# A nanobody interface on a ubiquitin-like domain

A helical tryptophan marks the binding site on the target, a ubiquitin-like domain-containing protein from Solanaceae. The same helix supplies a lysine and small hydrophobic side chains, while neighbouring strands add further aromatic rings. All structures and outcomes described here are computed predictions about the interface, and none is measured.

Target sequence: MAGGPRIRIKVESPTSKFYTEVRGNSTVKELMKIIIKVWGDEYMSVYHKSTKMKSDQPLSAYHIKDGSIVKIKIFAEPPDEPPQRPTWTRQPLASGHST

Starting nanobody: QVQLQESGGGLVMTGGSLRLSCAVSGRTFSIILLAWFRQAPGKEREFVSGMSADGLIWYSADSVKDRFTISRDKTKNTVYLQMNSLKPEDTAVYYCAAIVRRRFPKLDDEKEYNYWGQGTQVTVSS

Predicted starting complex, target first:
């Protein structure tokens, strides 16, 4: 299971900035799991520049490379209308109560 | 429940290096984040650098990010702060601190941290 080379990315939230390392072929979901381990069972969307990233896609699909910045938006509950990707803290429906 | 003990402080010349250690004991499995803070004479305590307990996330204050590196030894419950290119402005008591069970912690806010060590003095002479 050789992944791609490790890349260092900066993660920015409205209140905090921090760094993490992932492999270049990691999925968006795998990055989100690292972040959730610190923040708990929170719902989030992740962006590169202004593009909202889908959890099942590799980071490379969004041109994430060493030194890239990923921005996050954290929700107190699941969005009312879940996007085309499921959140890993609940299943694919709109309400967070259903997960 | 969690005990933190700093060591490695002392007197060092401007431009020198020093490595601080924080021994962590007690219910270490409950720790989410570990960080270093410092307090210079007559000043408020300020954030220096922190990391997640699993080592996958780290963060440093802008004033030290190019000179100080936080790390941990996974086989020992010990966190380190490597301080290079020291300046007299770095003179302070350095504290190790830990967060257990926190949602959306503001990483540089001392009020988020539940446990604190006793501190170790670092003095940088010119």
């Amino acid at each position: 299971m050789a992944g791609g080379p490790r890349i260092r990315i900066k993660v920015e939230s409205p209140t905090s900035k921090f760094y993490t390392e992932v492999r270049g072929n990691s999925t968006v979901k795998e990055l989100m799991k690292i972040i959730i381990k610190v923040w708990g069972d929170e719902y989030m969307s992740v962006y590169h520049k202004s593009t909202k990233m889908k959890s099942d896609q590799p980071l490379s699909a969004y041109h994430i490379k060493d030194g890239s910045i990923v921005k996050i938006k954290i929700f107190a509950e699941p969005p009312d209308e879940p996007p085309q990707r499921p959140t890993w803290t609940r299943q694919p429906l709109a309400s967070g109560h259903s997960t | 429940q969690v005990q933190l003990q700093e060591s490695g402080g002392g007197l060092v010349m401007t431009g020198g290096s020093l490595r601080l250690s924080c021994a962590v004991s007690g219910r270490t499995f409950s720790i989410i984040l570990l960080a270093w803070f410092r307090q210079a004479p007559g000043k408020e305590r300020e954030f220096v650098s922190g990391m997640s307990a699993d080592g996958l996330i780290w963060y440093s204050a802008d004033s030290v990010k190019d000179r100080f590196t936080i790390s941990r030894d996974k086989t020992k419950n010990t966190v380190y702060l490597q301080m290079n290119s020291l300046k007299p402005e770095d003179t302070a008591v350095y504290y190790c601190a830990a967060i257990v069970r926190r949602r959306f912690p503001k990483l540089d806010d001392e009020k988020e941290y539940n446990y604190w060590g006793q501190g170790t003095q670092v003095t940088v002479s010119s």

Numbering is sequential along each chain, without an antibody scheme. Substitutions always belong to the binder, and each mutant is built on and compared with the reference, the best design so far.

Initially, the binder's CDR2 spans strand and helix: W58 pairs its backbone with target Y19, and D54 forms a salt bridge with target K37. In CDR3, F104 and P105 rest on target W39, and R103 pairs with target E42.

## CDR2 between strand and helix

The predicted change in binding for S52->T, I57->P and F104->S is a large decrease. No reliable pose emerges. Binder S52 only grazes target V38, but I57 covers target F18, I34 and V38, and F104 covers target W39 and I74. Proline restricts the backbone and serine gives up a ring, so either could be responsible.

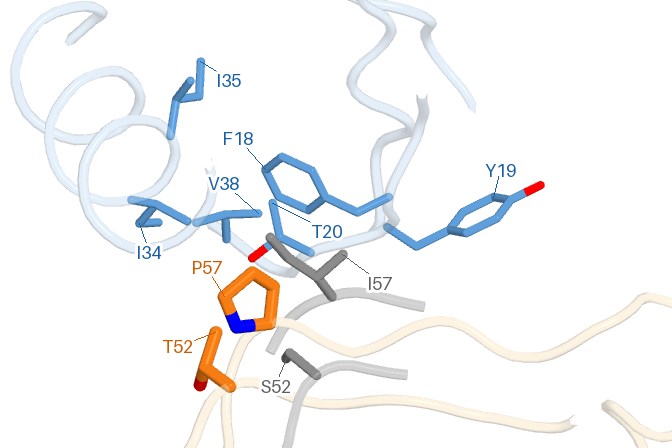
I57->P and S52->T near target F18, I34 and V38, with old side chains gray, new ones orange and target residues blue. Throughout, dashed lines are the polar contacts of just the one model drawn; some don't hold up in repeat predictions, and the text doesn't count them.

With F29->S and I57->E, the binder is predicted to bind far less tightly. Its placement becomes uncertain. Binder F29 has no steady target contact, though it may support the CDR1 loop, and the pairing leaves the effect of glutamate at 57 unresolved.

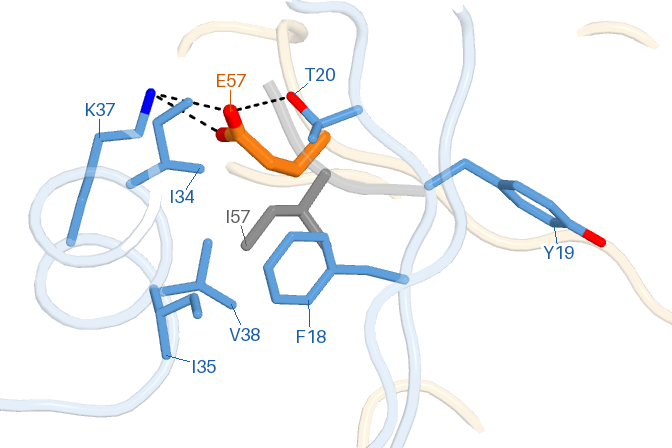
I57->E near target F18, T20, I34, K37 and V38.

The mutant carrying D54->E, Y59->F and L107->A is modelled as a worse binder than the reference. The longer E54 loses the salt bridge to target K37, and the small A107 loses target S16 and F18. Binder F59 keeps target F18 and adds W39, but the pose shifts, parting binder L33 from target V38 and binder F104 from target I74.

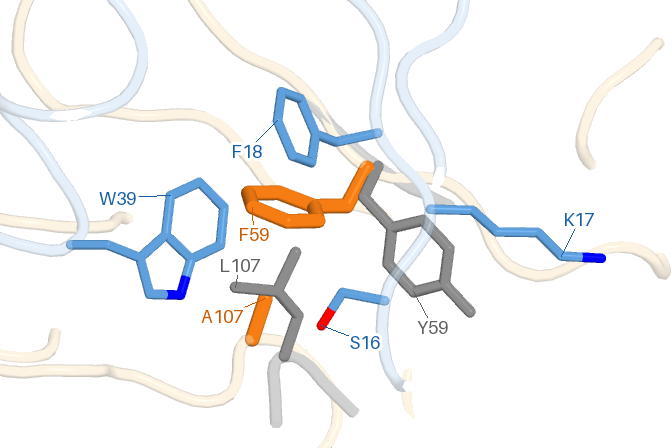
Y59->F and L107->A beside target S16, F18 and W39.

Applied together, L56->F, I57->E and R103->K yield a tighter predicted binder, which becomes the reference. Binder E57 retains the isoleucine's contacts with target F18, I34 and V38, while adding a hydrogen bond to T20 and a salt bridge to K37. Its methylenes can cover hydrophobic surface while its carboxylate reaches polar partners, plausibly offsetting the loss of binder 103's salt bridge to target E42. Binder F56 keeps the backbone hydrogen bond to target T20 but leaves I34. Glutamate at 57 is therefore tolerated, which casts suspicion on F29->S in the earlier mutant.

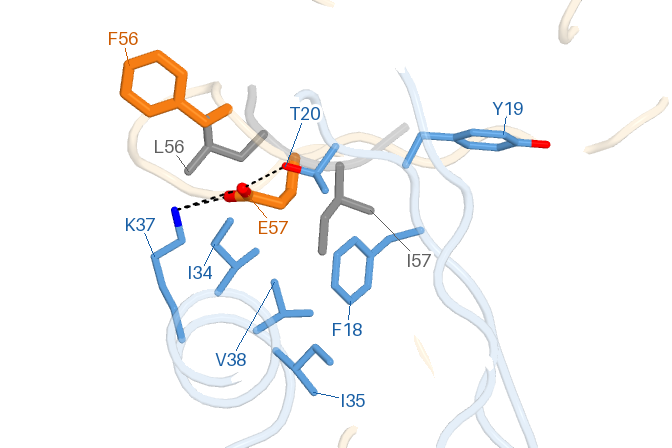
I57->E and L56->F near target F18, T20, I34 and K37.

## CDR3 and the helix face

For F56->Y and K103->L, computed binding falls sharply. The complex has no dependable pose. Binder F56 bonds to target T20 through the backbone and K103 merely brushes target W39, so these contacts do not explain the loss.

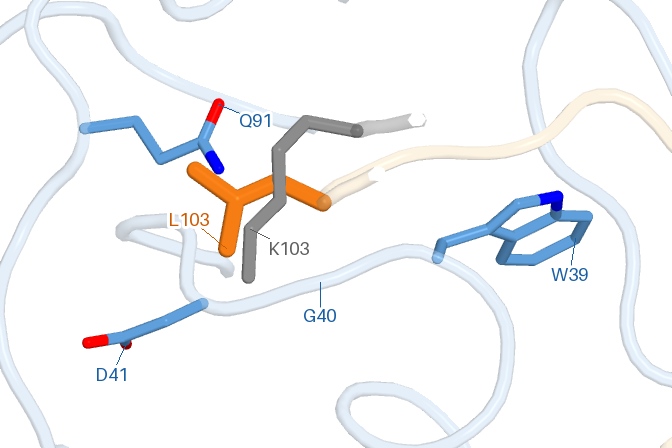
K103->L near target W39 and D41, overlaid on the reference pose.

With D54->T, K103->L and L107->I, the binder is expected to hold the target much more weakly. Again its position is unresolved. Threonine cannot replace the charge facing target K37, and isoleucine's branching may fit poorly where binder L107 meets target S16, F18, V38 and W39. K103->L, shared with the previous mutant, is also suspect.

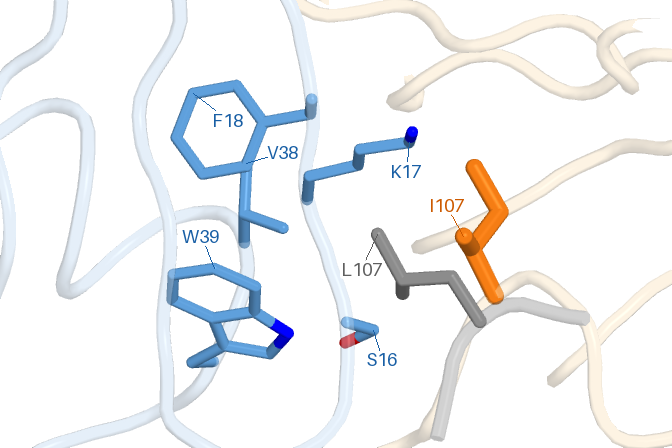
L107->I among target S16, F18, V38 and W39, overlaid on the reference pose.

The E57->I, K103->R mutant is a worse predicted binder than the reference. Isoleucine keeps the hydrophobic contacts but cannot bond to target T20 or K37, and binder R103 finds no steady partner. The pose moves, and binder F104 and P105 lose their backbone hydrogen bonds to target W39. This is the starting design plus L56->F, so that substitution alone cannot account for the earlier gain.

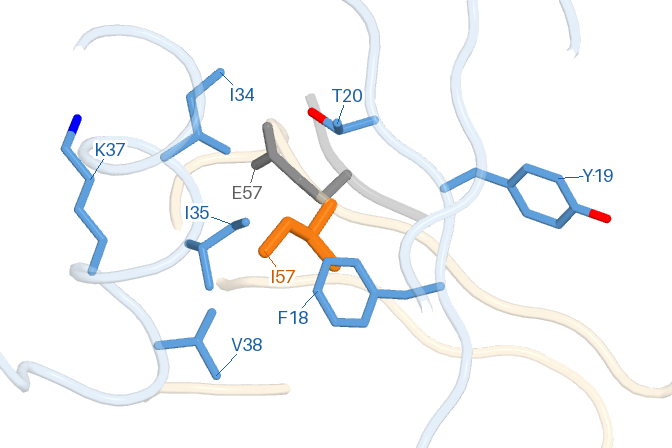
E57->I near target F18, T20, I34 and K37.

## The strand contact

Introducing D54->Q, E57->F and W58->S yields a far looser binder in the model. No credible pose remains. Both carboxylates facing target K37 disappear, along with the binder ring that lies across target R8, Y19, T20 and E21.

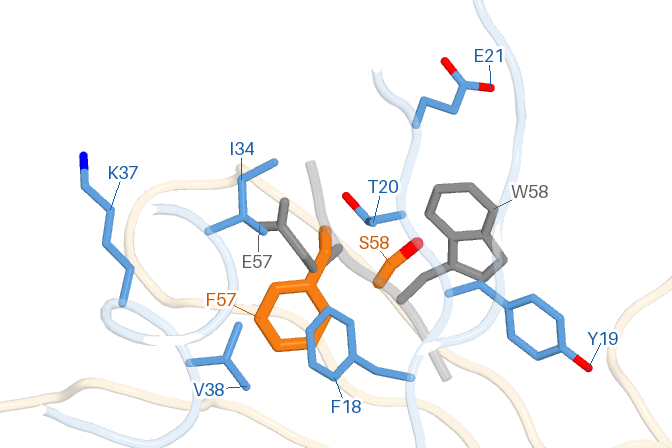
E57->F and W58->S near target Y19, T20, E21 and K37.

The predicted effect of D54->E, F56->K and W58->V is a large drop in binding. The binder cannot be placed reliably. Valine offers little of tryptophan's flat surface, lysine adds positive charge to a loop facing target K37, and glutamate at 54 has already lost that salt bridge once. Their effects cannot be separated.

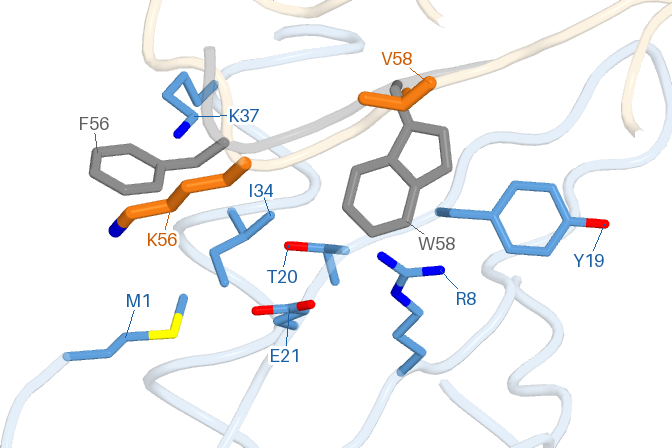
W58->V and F56->K near target R8, Y19, T20 and K37, overlaid on the reference pose.

With W58->R and P105->V, modelled binding is much weaker. The pose is undetermined. Arginine would bring like charge toward target R8, and valine removes the proline that rests on target W39 and may stiffen CDR3.

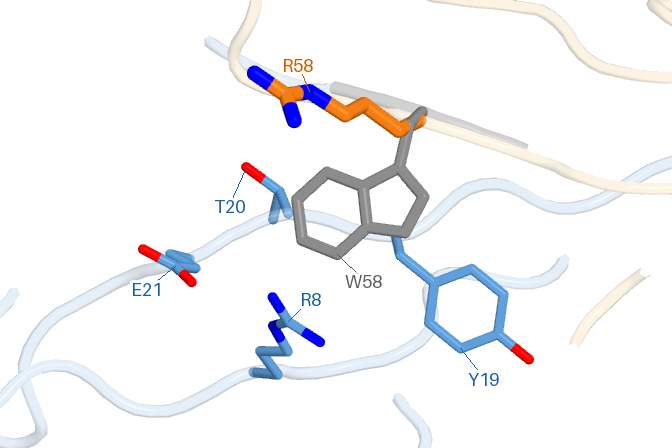
W58->R near target R8, Y19 and E21, overlaid on the reference pose.

The mutant combining E57->S, W58->H and K103->Y is predicted to be a far worse binder. It too lacks a trustworthy pose. Serine is short and uncharged, a poor partner for target K37, and histidine would probably cover less of the target strands than tryptophan does.

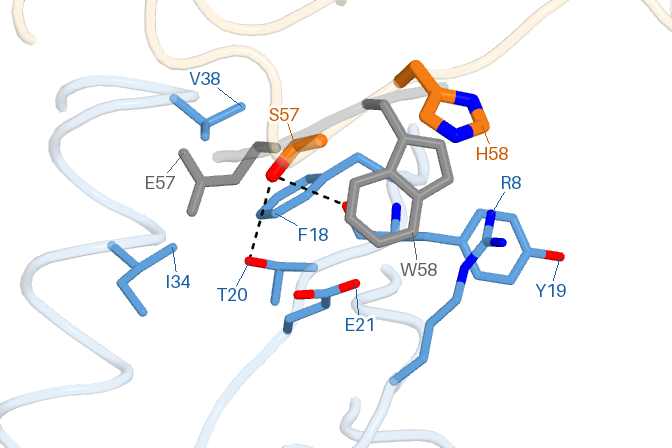
E57->S and W58->H near target R8, F18, Y19 and T20.

## CDR3 beside target W39 and E42

Together, K103->R, F104->L and L107->M yield a tighter predicted binder and a new reference. Binder R103 now forms a salt bridge with target E42. Binder L104 gives up side-chain contact with target S13 and W39, keeps the backbone bond to W39, and sits against E42 and I74. Binder M107 only skims target S16 and F18. As the pose shifts, binder Y59 reaches target Y19 and binder D108 pairs with target K17.

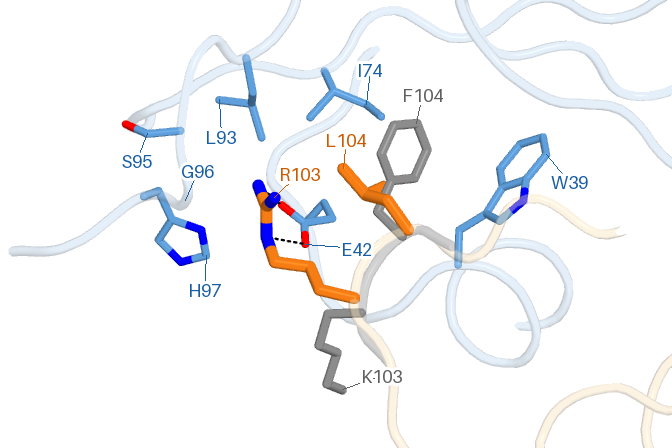
F104->L and K103->R near target W39, E42 and I74.

For R103->K and L104->F, the computed change in binding is a decrease. Binder F104 regains packing on target W39, but K103 loses the salt bridge to target E42, perhaps because lysine's reach is shorter. Since M107 remains, the comparison supports R103 and L104 as a pair, without distinguishing between them.

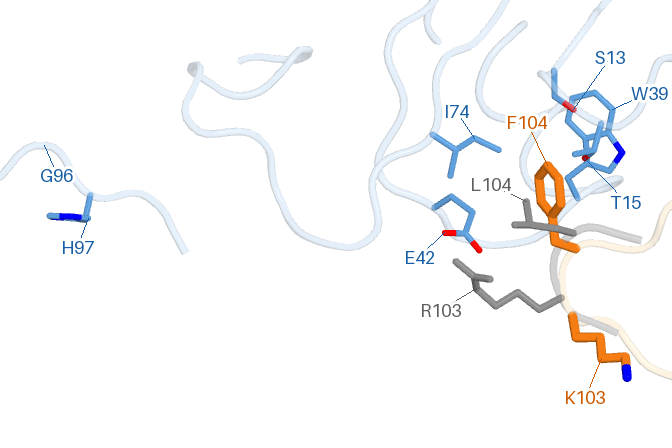
L104->F and R103->K near target W39, E42 and I74.

## The margins of the site

With L33->G and D54->Q, the binder is expected to bind far less tightly. No convincing pose results. Glutamine removes a charge paired with target K37. Binder L33 hardly reaches target V38, but glycine there could loosen the nanobody's own structure.

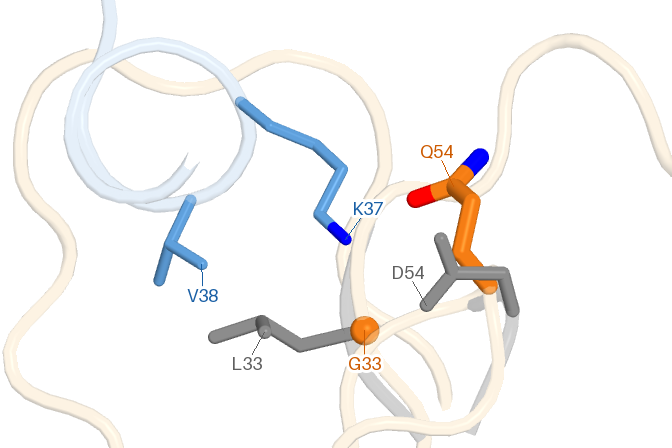
D54->Q and L33->G near target K37 and V38, overlaid on the reference pose.

The F56->L, Y59->L mutant is modelled as a better binder and becomes the reference. Binder F56 has by now only glancing contacts, and leucine restores the backbone hydrogen bond to target T20. Binder L59 meets target K17 and Y19 as tyrosine does, while binder D108 loses its salt bridge to K17. Smaller side chains may let CDR2 settle against the strand, though neither substitution is isolated.

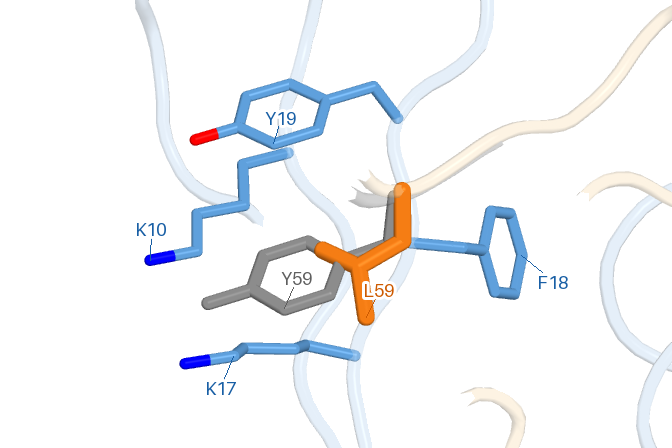
Y59->L beside target K17, F18 and Y19.

Introducing L56->G and K106->Y yields a much looser predicted binder. Its placement is uncertain. Glycine could make the backbone bonded to target T20 too flexible, and tyrosine may fit poorly where binder K106 touches target T15.

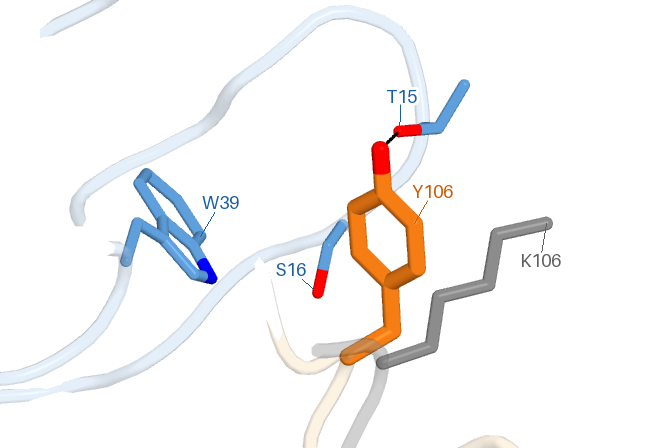
K106->Y near target T15, S16 and W39.

## Binder position 104 and its surroundings

The predicted change for W58->L and L104->V is a steep loss of binding. No firm pose is found. Leucine lacks the broad ring that spans the target strands, and valine may fall short of target I74.

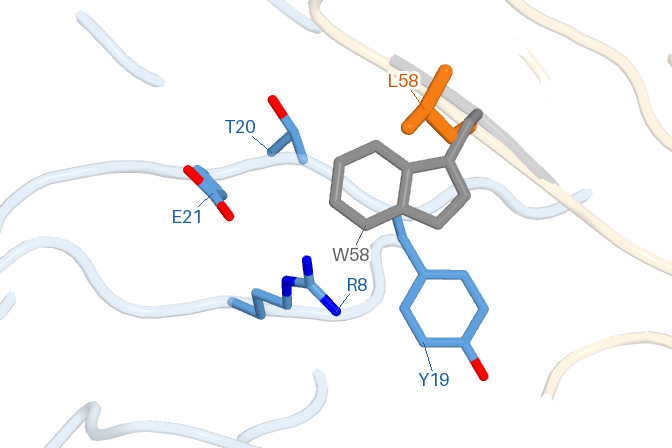
W58->L near target R8, Y19 and E21, overlaid on the reference pose.

With E57->I, R102->G and L104->Y, computed binding is far weaker. Binder I57 again forfeits the polar bonds to target T20 and K37. Binder Y104 contacts target W39, D41 and I74 but loses the backbone bond to W39, and the pose shifts. Position 102 has no steady contact before or after, so any effect of glycine is probably indirect.

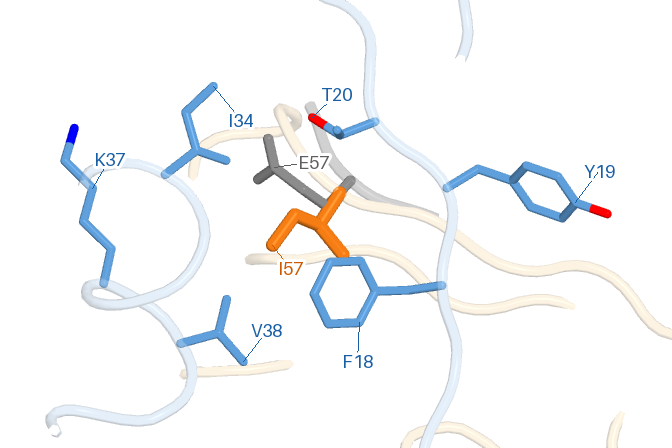
E57->I near target F18, T20, I34 and K37.

The L104->E, D108->E mutant is predicted to be a far worse binder than the reference. Binder E104 keeps the backbone bond to target W39 but places negative charge close to target D41, and binder R103 loses its salt bridge to target E42. Position 108 only grazes target K17 with either acid, making repulsion at 104 the likelier cause.

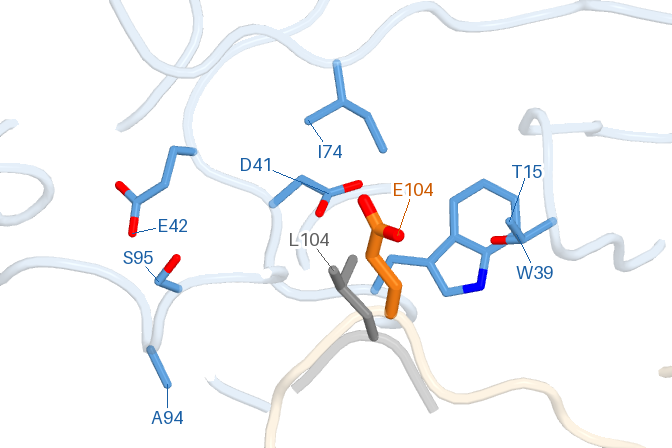
L104->E near target W39, D41, E42 and I74.

## The resulting interface

The best design overall differs from the start by I57->E, Y59->L, F104->L and L107->M. It is predicted to bind far better, with a confidently modelled interface.

Final nanobody: QVQLQESGGGLVMTGGSLRLSCAVSGRTFSIILLAWFRQAPGKEREFVSGMSADGLEWLSADSVKDRFTISRDKTKNTVYLQMNSLKPEDTAVYYCAAIVRRRLPKMDDEKEYNYWGQGTQVTVSS

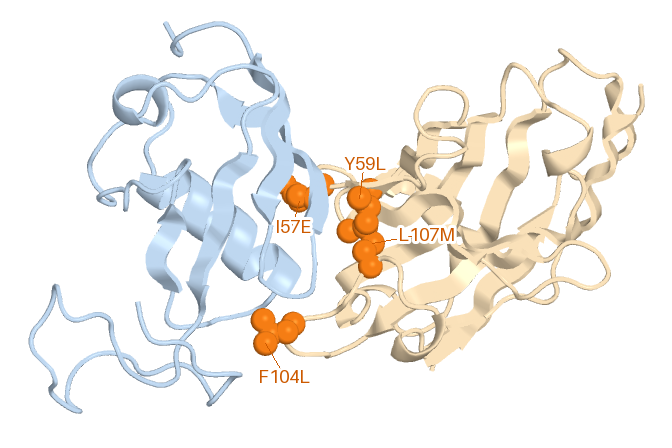
The final complex, with the target pale blue, the binder pale orange and side chains that differ from the start as orange spheres.

In CDR2, the predictions favor aspartate at 54 and glutamate at 57, both paired with target K37, with the glutamate also bonding to T20 and covering F18, I34 and V38. They favor tryptophan at 58 along the target strands, flanked by leucines at 56 and 59. Every mutant lacking W58 loses its pose, although each carries other substitutions too.

In CDR3, they favor arginine at 103 facing target E42, leucine at 104 against target I74, and proline at 105 on target W39, with the backbone at 104 and 105 bonded to that tryptophan.

The predictions argue against neutralizing either CDR2 carboxylate, lengthening D54, shrinking W58, or placing an acid at 104 near target D41. They also counsel caution at binder positions such as 29 and 33, where little target contact does not guarantee freedom to substitute.